Nanobody variants against phosphoribosylglycinamide formyltransferase

The target is a bacterial phosphoribosylglycinamide formyltransferase, an enzyme of purine biosynthesis.

Target sequence: MSLATVVLVSGNGSNLQAIIDAVQQGLDVQIRSVISNNPHAFGLERAKKAGIPAHAIDHKQFATRSDFEAALSKQIDIYHPDIIVLAGFMRQLTPPFVARYQGKMINVHPSLLPKYPGLNTHERVLQAGEIIHGVTIHYVTEDIDCGPIIAQANLTIGPGETIESLKKRIHTLEHDLYPKVLSWLAQGHISPLT

Starting nanobody (VHH) sequence: EVQLVESGGGVVQPGGSLRLSCAASGFTLSDYAMYWYRQAAGIERELIASIYITGSTYYVKSVKGRFTISRDNSENTMYLQMNSLRAEDTGLYYCAKTLSERGPDYTIQFLGPLYWGQGTLVTVSS

The two are predicted to dock like this:
Amino acid sequence: MSLATVVLVSGNGSNLQAIIDAVQQGLDVQIRSVISNNPHAFGLERAKKAGIPAHAIDHKQFATRSDFEAALSKQIDIYHPDIIVLAGFMRQLTPPFVARYQGKMINVHPSLLPKYPGLNTHERVLQAGEIIHGVTIHYVTEDIDCGPIIAQANLTIGPGETIESLKKRIHTLEHDLYPKVLSWLAQGHISPLT
Amino acid sequence: EVQLVESGGGVVQPGGSLRLSCAASGFTLSDYAMYWYRQAAGIERELIASIYITGSTYYVKSVKGRFTISRDNSENTMYLQMNSLRAEDTGLYYCAKTLSERGPDYTIQFLGPLYWGQGTLVTVSS
């Protein structure tokens, strides 16, 4: 019995592609749909090429965030997902939307949360002189600072690391970590975090 | 063999303090994310505090400001300092260790499924 997922993207969808590739190689996950707020997101093309239903819900065609989220919820609910996967989804979601999917929505953040929330994490980490960096997969909750953490992947920053080299290494970590988290969820190894 | 042994529980009056210890063996404690959970009667275990490999800490709202998680790497021991104890803090307290796996130049830690200690009982009553 596969874990049913819907993936939300806003752009390139490289994490989506990593999950698609893992499914093709035996990951016990069903990607039932890919939905984007951007009709031009390359992630939609990745879904189409993989034979996955792809939908664009253009946030710019809605007067309010609430109206956009109502349309988004309607589309998500058609597919009855066990887990909603945020894979480069750039829209800030309202508390009612988050509460509707409490315990079902997961996100990837390019830092070792709780350190370095927010943007430009690679630059901030290097400027601070950190010797480790990483990626966090967590549940999305109404608390903007953190949700329950599912997994982290960490690496050592070595001599000569640049923003560009670190960014590339972190993307590779994300691509390895996200499919593994979905595997854990599919096996029923979900943490009893509050 | 991985072992986690909690100690320091007991009976204490409201407003009092306790310090719990989690002695770890079979692994280096500072290489892993570590947790304190508690379990009140009839309720599932709940996370109360975390310490990550970076040294960063996390506390649930109900204990933030009253409890402090720490570790002593030389003793391979984690602690929970509990101050301003309340009746609702009564329960079994468990320390827990994350699982991990290694990639080519990184380490993954799954912060859900855990190795558990046996628990130490804390009772807050008059």
């Amino acid at each position: 019995m596969s874990l049913a997922t819907v993936v939300l993207v806003s752009g390139n969808g490289s994490n989506l592609q990593a999950i698609i590739d893992a499914v093709q190689q035996g990951l016990d996950v069903q990607i039932r749909s890919v939905i984007s707020n951007n009709p031009h997101a390359f992630g939609l093309e990745r879904a189409k090429k993989a034979g996955i239903p792809a939908h664009a819900i253009d946030h710019k065609q809605f007067a309010t965030r609430s109206d956009f989220e109502a349309a988004l919820s309607k589309q998500i609910d058609i597919y009855h997902p066990d887990i909603i996967v945020l894979a480069g989804f750039m829209r800030q979601l309202t508390p009612p939307f988050v509460a509707r999917y409490q315990g079902k929505m997961i996100n990837v953040h390019p830092s070792l949360l709780p350190k370095y929330p927010g943007l430009n994490t690679h630059e901030r980490v290097l400027q601070a002189g950190e010797i480790i960096h990483g990626v966090t997969i967590h549940y999305v909750t109404e608390d903007i600072d953190c949700g329950p953490i599912i997994a982290q992947a960490n690496l050592t920053i070595g001599p000569g690391e640049t923003i560009e080299s670190l960014k590339k290494r972190i993307h590779t970590l994300e691509h390895d970590l996200y499919p593994k988290v979905l595997s854990w969820l599919a096996q029923g190894h979900i943490s009893p975090l509050t | 063999e991985v072992q986690l042994v909690e100690s320091g529980g007991g009976v204490v009056q409201p407003g009092g303090s306790l310090r719990l210890s989690c002695a770890a063996s079979g692994f280096t404690l500072s290489d892993y994310a570590m947790y304190w959970y508690r379990q009140a009667a009839g309720i599932e275990r709940e996370l109360i505090a975390s310490i990550y490999i970076t040294g960063s800490t996390y506390y649930v709202k109900s204990v933030k400001g009253r409890f402090t998680i720490s570790r002593d790497n030389s003793e391979n021991t984690m602690y929970l300092q509990m101050n301003s104890l309340r009746a609702e803090d009564t329960g079994l307290y468990y320390c827990a260790k994350t699982l991990s796996e290694r990639g080519p130049d990184y380490t993954i830690q799954f912060l859900g499924p855990l190795y558990w200690g046996q628990g130490t009982l804390v009772t807050v009553s008059s």

Numbering is sequential along each chain and follows no antibody scheme. The site centres on the target strand from Ile150 to Leu155, which pairs with the binder's CDR3 through backbone hydrogen bonds. Beside it lie a target helix bearing Asp176, Lys180 and Trp184, and a loop from His189 to Leu193. CDR2 covers a neighbouring target patch that includes Leu112, Pro114, Lys115 and Ile132.

All structures and outcomes here are computed, and none is measured. Each variant is built on and compared with the parent, meaning the best design so far.

1. Y52E replaces a CDR2 tyrosine that rests against target Pro114 and Ile149. Predicted affinity falls sharply, and the starting design remains the parent. The glutamate cannot be placed reliably, so its contacts are unknown, but a charge is probably a poor substitute for a ring beside these nonpolar residues.

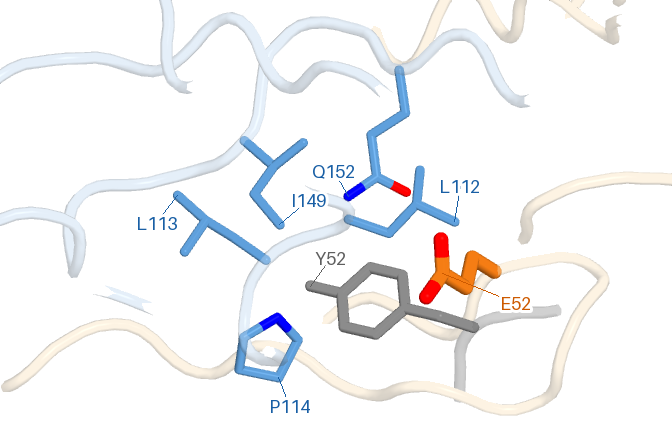
Y52E is shown near target Pro114 and Ile149, with the old side chain in gray, the new one in orange and target residues in blue. Throughout, dashed lines are the polar contacts of just the one model drawn; some don't hold up in repeat predictions, and the text doesn't count them.

2. Q109N shortens a CDR3 residue whose backbone hydrogen-bonds to that of target Gln152. The variant is a poorer predicted binder and is dropped. Its modelled position is uncertain, and a backbone contact does not explain a side-chain preference. Asparagine's lower tendency to form strands may contribute.

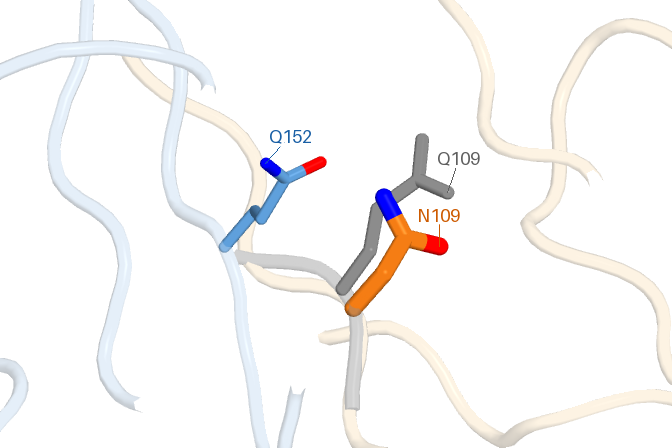
Q109N is shown beside target Gln152.

3. F110Y adds a hydroxyl to a CDR3 ring that touches target Ala151, Lys180, Val181 and Trp184. The modelled interface improves, and this variant becomes the parent. Tyr110 keeps only Ala151 and Trp184, while binder Thr107 gains a further hydrogen bond to target Asn154. Binder Glu101 and Leu111 lose some packing. The loop may settle more favorably around the more polar ring, though the contacts give no clear explanation.

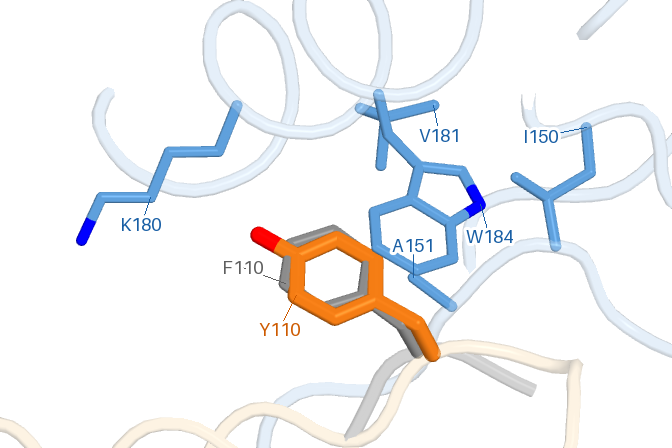
F110Y is shown with target Ala151, Lys180, Val181 and Trp184.

4. L111F replaces a CDR3 leucine that lies against target Ile149 and Ile150 and shares a backbone hydrogen bond with the latter. Predicted affinity rises, and the replacement is carried forward with F110Y. Phe111 retains those contacts and reaches target Ala151 and Gln152, although the extra bond from binder Thr107 disappears. The flat ring probably covers the strand more fully.

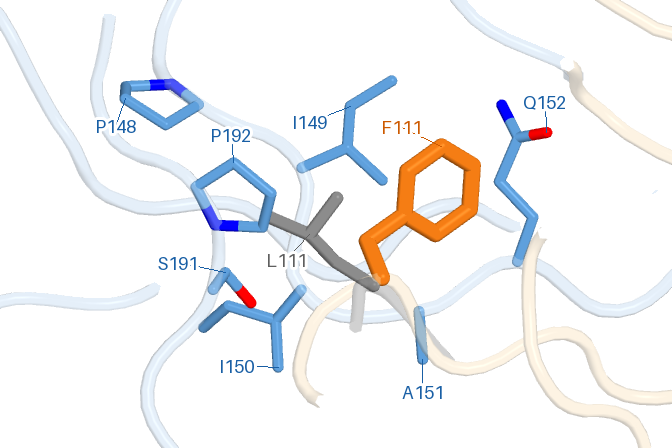
L111F is shown along target Ile149 to Gln152.

5. E101W replaces the CDR3 glutamate that forms a salt bridge with target Lys180. The replacement is predicted to be severely damaging and is discarded. Trp101 finds no lasting contact with the target, so the variant appears to give up a charge pair for nothing in return.

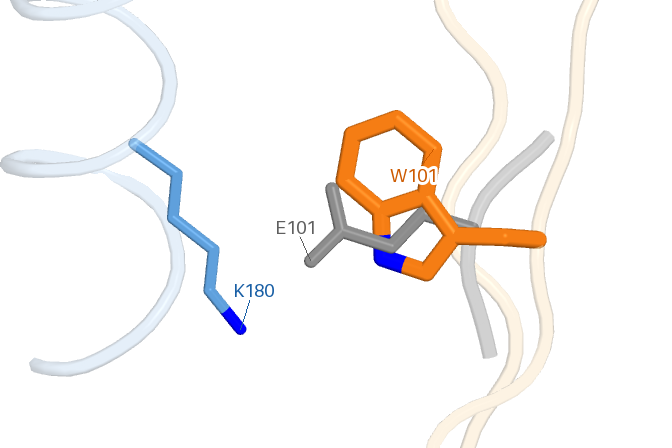
E101W is shown beside target Lys180.

6. P113E changes a CDR3 proline that sits against target Trp184 and His189. It is predicted to be tolerated, with no clear gain, and the parent stays. Glu113 still touches Trp184 and hydrogen-bonds to His189, while binder Tyr106 adds packing against target Asp176. The polar bond may compensate for the lost proline packing.

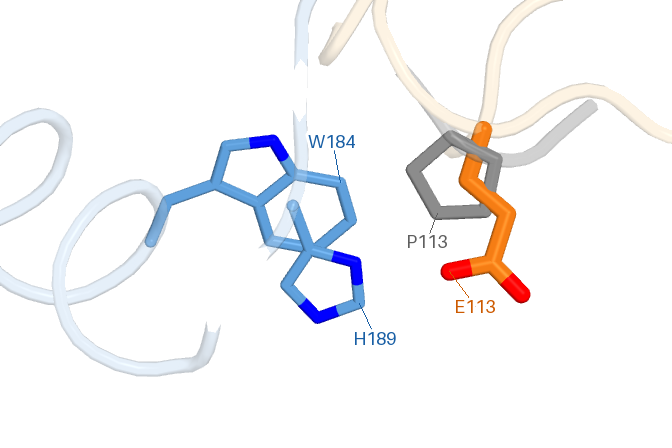
P113E is shown with target Trp184 and His189.

7. G112K adds a long, positive side chain to a CDR3 glycine that only grazes target Ile150, Ile190, Ser191 and Pro192. Predicted affinity decreases, so the glycine is kept. Lys112 lies against target Trp184 instead of engaging those residues, possibly because their largely nonpolar surface cannot accommodate its charge.

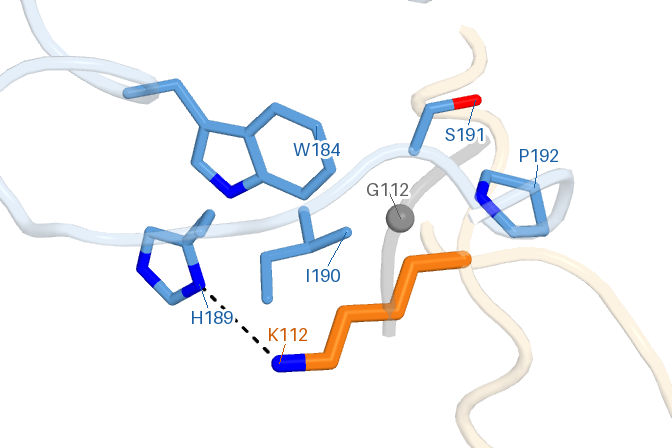
G112K is shown with target Trp184 and His189 to Pro192.

8. P113R puts arginine in place of the proline contacting target Trp184 and His189. Predicted affinity is essentially unchanged, and the parent keeps proline. Arg113 touches both residues and hydrogen-bonds to His189. Since either charge is accepted, this position is probably exposed enough for a charged tip to stay solvated.

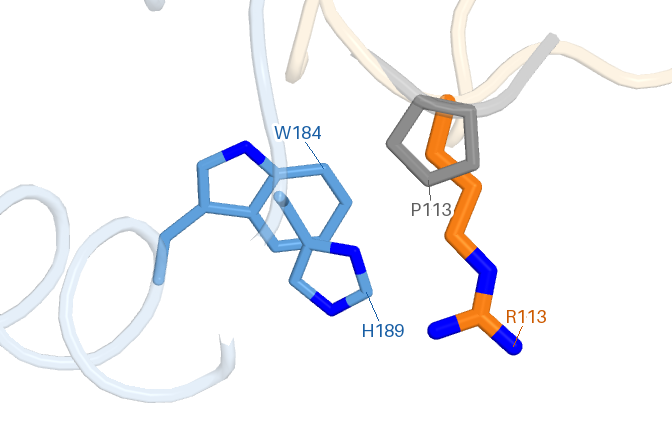
P113R is shown with target Trp184 and His189.

9. Y52D exchanges the CDR2 ring that meets target Pro114 and Ile149 for a short acid. The modelled interface deteriorates badly, and the tyrosine stays. Asp52 makes only glancing contact with target Leu113 and Pro114. Together with Y52E, this suggests a need for nonpolar bulk, although neither variant separates losing the ring from adding a charge.

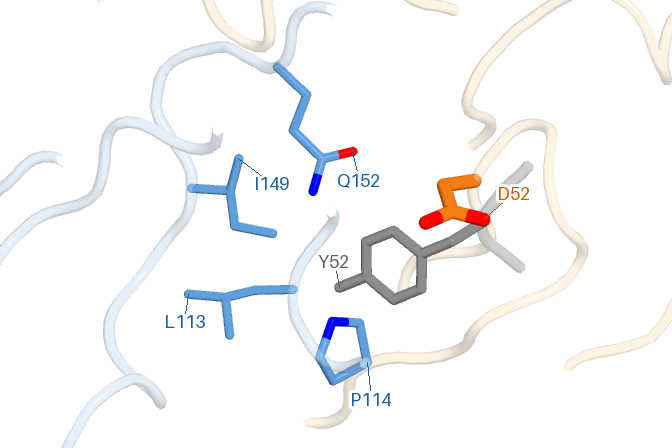
Y52D is shown near target Leu113, Pro114 and Ile149.

10. F111W enlarges the ring that spans target Ile149 to Gln152. The variant is a much poorer predicted binder and is set aside. Trp111 keeps the backbone bond but contacts only Ile150. Elsewhere, binder Ile53 loses target Ile132, and binder Tyr106 gains target Leu155. The indole is probably too large to lie along the strand as phenylalanine does.

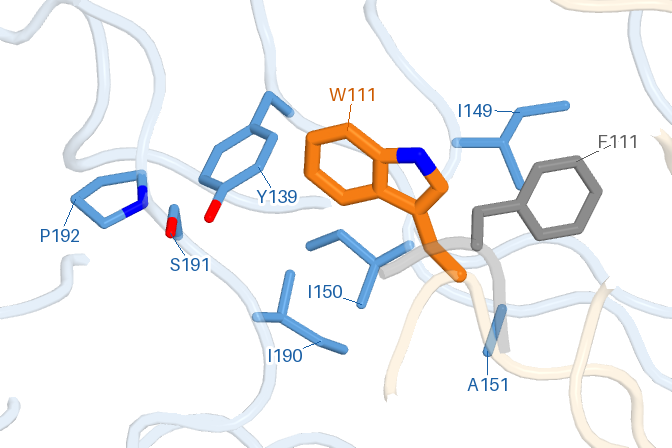
F111W is shown with target Tyr139, Ile149, Ile150 and Ala151.

11. T54E replaces a CDR2 threonine nestled against target Leu112 and Lys115. Predicted affinity falls steeply, and the parent is retained. Glu54 touches the same residues but forms no salt bridge with the lysine. Binder Ile53 loses target Ile132, while binder Ser56 and Tyr106 gain some packing. A likely cost is the partial burial of an unpaired charge.

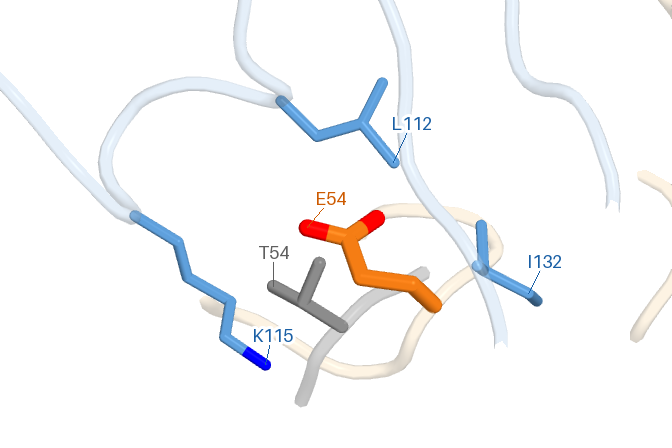
T54E is shown with target Leu112, Lys115 and Ile132.

12. T54D puts a shorter acid in place of the same threonine, next to target Leu112 and Lys115. This is also predicted to be highly damaging and is not kept. Asp54 contacts target Ile131 instead. Binder Tyr52 leaves target Pro114, which binder Tyr58 now touches, and binder Ile53 loses target Ile132 and Asn154. CDR2 appears to shift, and the result with both acids suggests that negative charge, or the loss of threonine's branched shape, matters more than length.

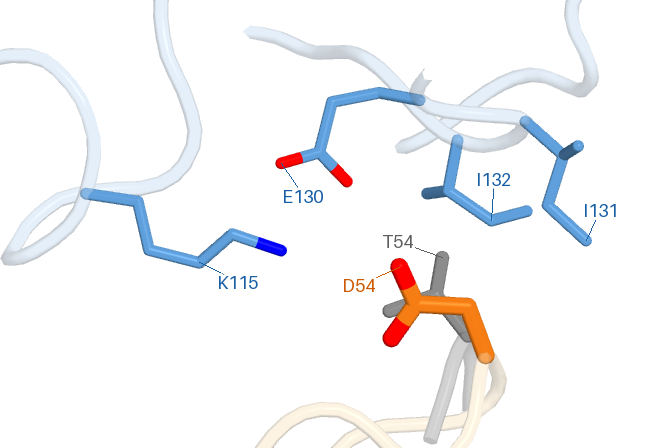
T54D is shown near target Lys115, Ile131 and Ile132, with the old binder superimposed on the new pose.

13. F111M substitutes a flexible chain for the ring covering target Ile149 to Gln152. Predicted affinity decreases greatly, so phenylalanine remains. Met111 holds the backbone bond, touches Ile149 and Ile150 and reaches target Pro192, but it gives up Ala151 and Gln152. As with leucine, hydrophobic character alone seems unable to match the ring's fit.

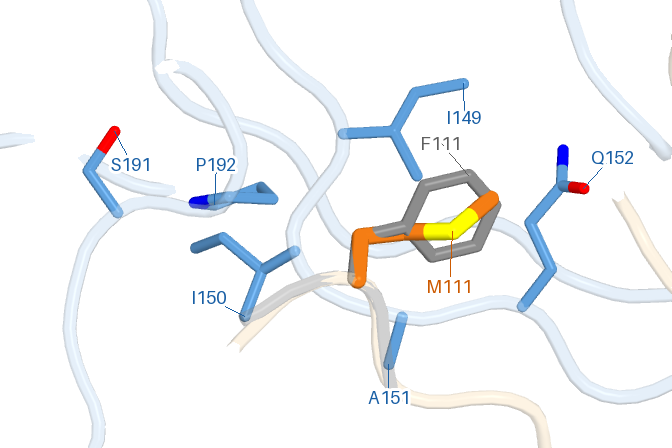
F111M is shown with target Ile149 to Gln152 and Pro192.

14. G112F places an aromatic ring on the glycine that skims target Ile150, Ile190, Ser191 and Pro192. The replacement is predicted to be advantageous and joins F110Y and L111F in the parent. Phe112 presses against all four residues as well as target Tyr139, Leu185 and His189, and a backbone hydrogen bond links it to target Trp184. Binder Tyr106 also gains packing against target Asp176. The ring appears to fill a mostly hydrophobic pocket that glycine leaves empty.

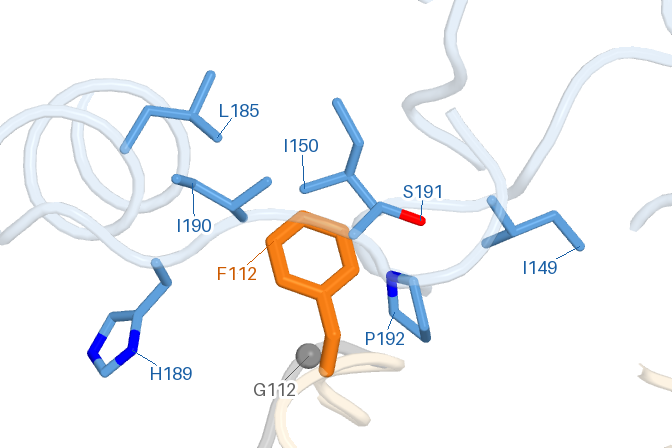
G112F is shown with target Ile150, Leu185 and His189 to Pro192.

15. F112R swaps that ring, seated among target Tyr139, Ile150, Leu185 and His189 to Pro192, for arginine. The modelled interface deteriorates severely, and the parent stands. Arg112 touches only target Trp184, and binder Pro113 loses target His189. The pattern repeats that of lysine, supporting the inference that positive side chains stay out of this pocket.

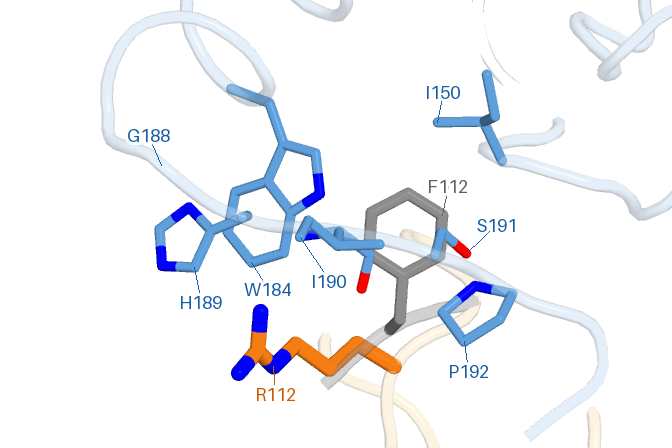
F112R is shown with target Ile150, Trp184 and His189 to Pro192.

16. F111Y adds a hydroxyl to the ring lying along target Ile149 to Gln152. The variant is a far poorer predicted binder and is dropped. Tyr111 keeps every contact and adds a hydrogen bond to Gln152, and binder Ile108 and Phe112 gain packing, so the local contacts do not explain the result. In CDR2, however, Ile53 loses target Ile132 and Asn154, and Thr54 loses target Leu112. Making room for the hydroxyl may displace that loop.

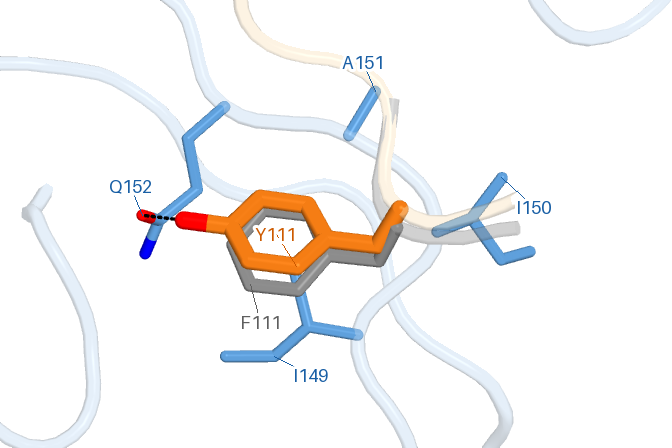
F111Y is shown along target Ile149 to Gln152.

17. L99V shortens a CDR3 leucine that leans on target Trp184. Predicted affinity falls by a wide margin, and leucine is retained. Val99 still touches Trp184, which leaves the loss unexplained by contacts. Its shorter reach or its branching next to the backbone may be responsible.

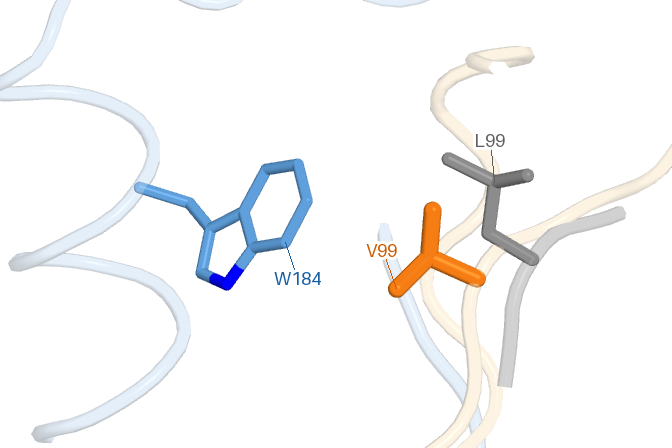
L99V is shown beside target Trp184.

The best design overall is variant 14, which carries F110Y, L111F and G112F. It is a far better predicted binder than the starting nanobody, and its interface is modelled with confidence.

Final sequence: EVQLVESGGGVVQPGGSLRLSCAASGFTLSDYAMYWYRQAAGIERELIASIYITGSTYYVKSVKGRFTISRDNSENTMYLQMNSLRAEDTGLYYCAKTLSERGPDYTIQYFFPLYWGQGTLVTVSS

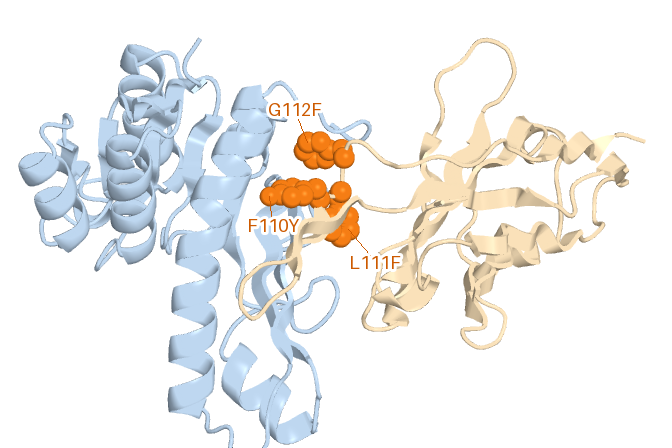
The whole final complex is shown with the target in pale blue, the binder in pale orange and the side chains from F110Y, L111F and G112F as orange spheres.

The predictions favor a binder whose CDR3 pairs with the target strand through the backbones of residues 107, 109 and 111 and presents three consecutive aromatic side chains. Tyrosine is preferred to phenylalanine at 110, against target Ala151 and Trp184. At 111, phenylalanine outperforms leucine, methionine, tryptophan and tyrosine, suggesting a tight requirement for shape. At 112, phenylalanine occupies the pocket between target Ile150, Leu185 and Ile190, whereas lysine and arginine are disfavored.

Around this core, the predictions favor keeping binder Leu99 against target Trp184, binder Glu101 paired with target Lys180, and glutamine over asparagine at binder position 109. In CDR2 they favor Tyr52 on target Pro114 and Thr54 against target Leu112 and Lys115, with acids avoided at both positions despite the nearby lysine. Binder position 113 is the most permissive of those tried, accepting proline, glutamate or arginine with little predicted difference.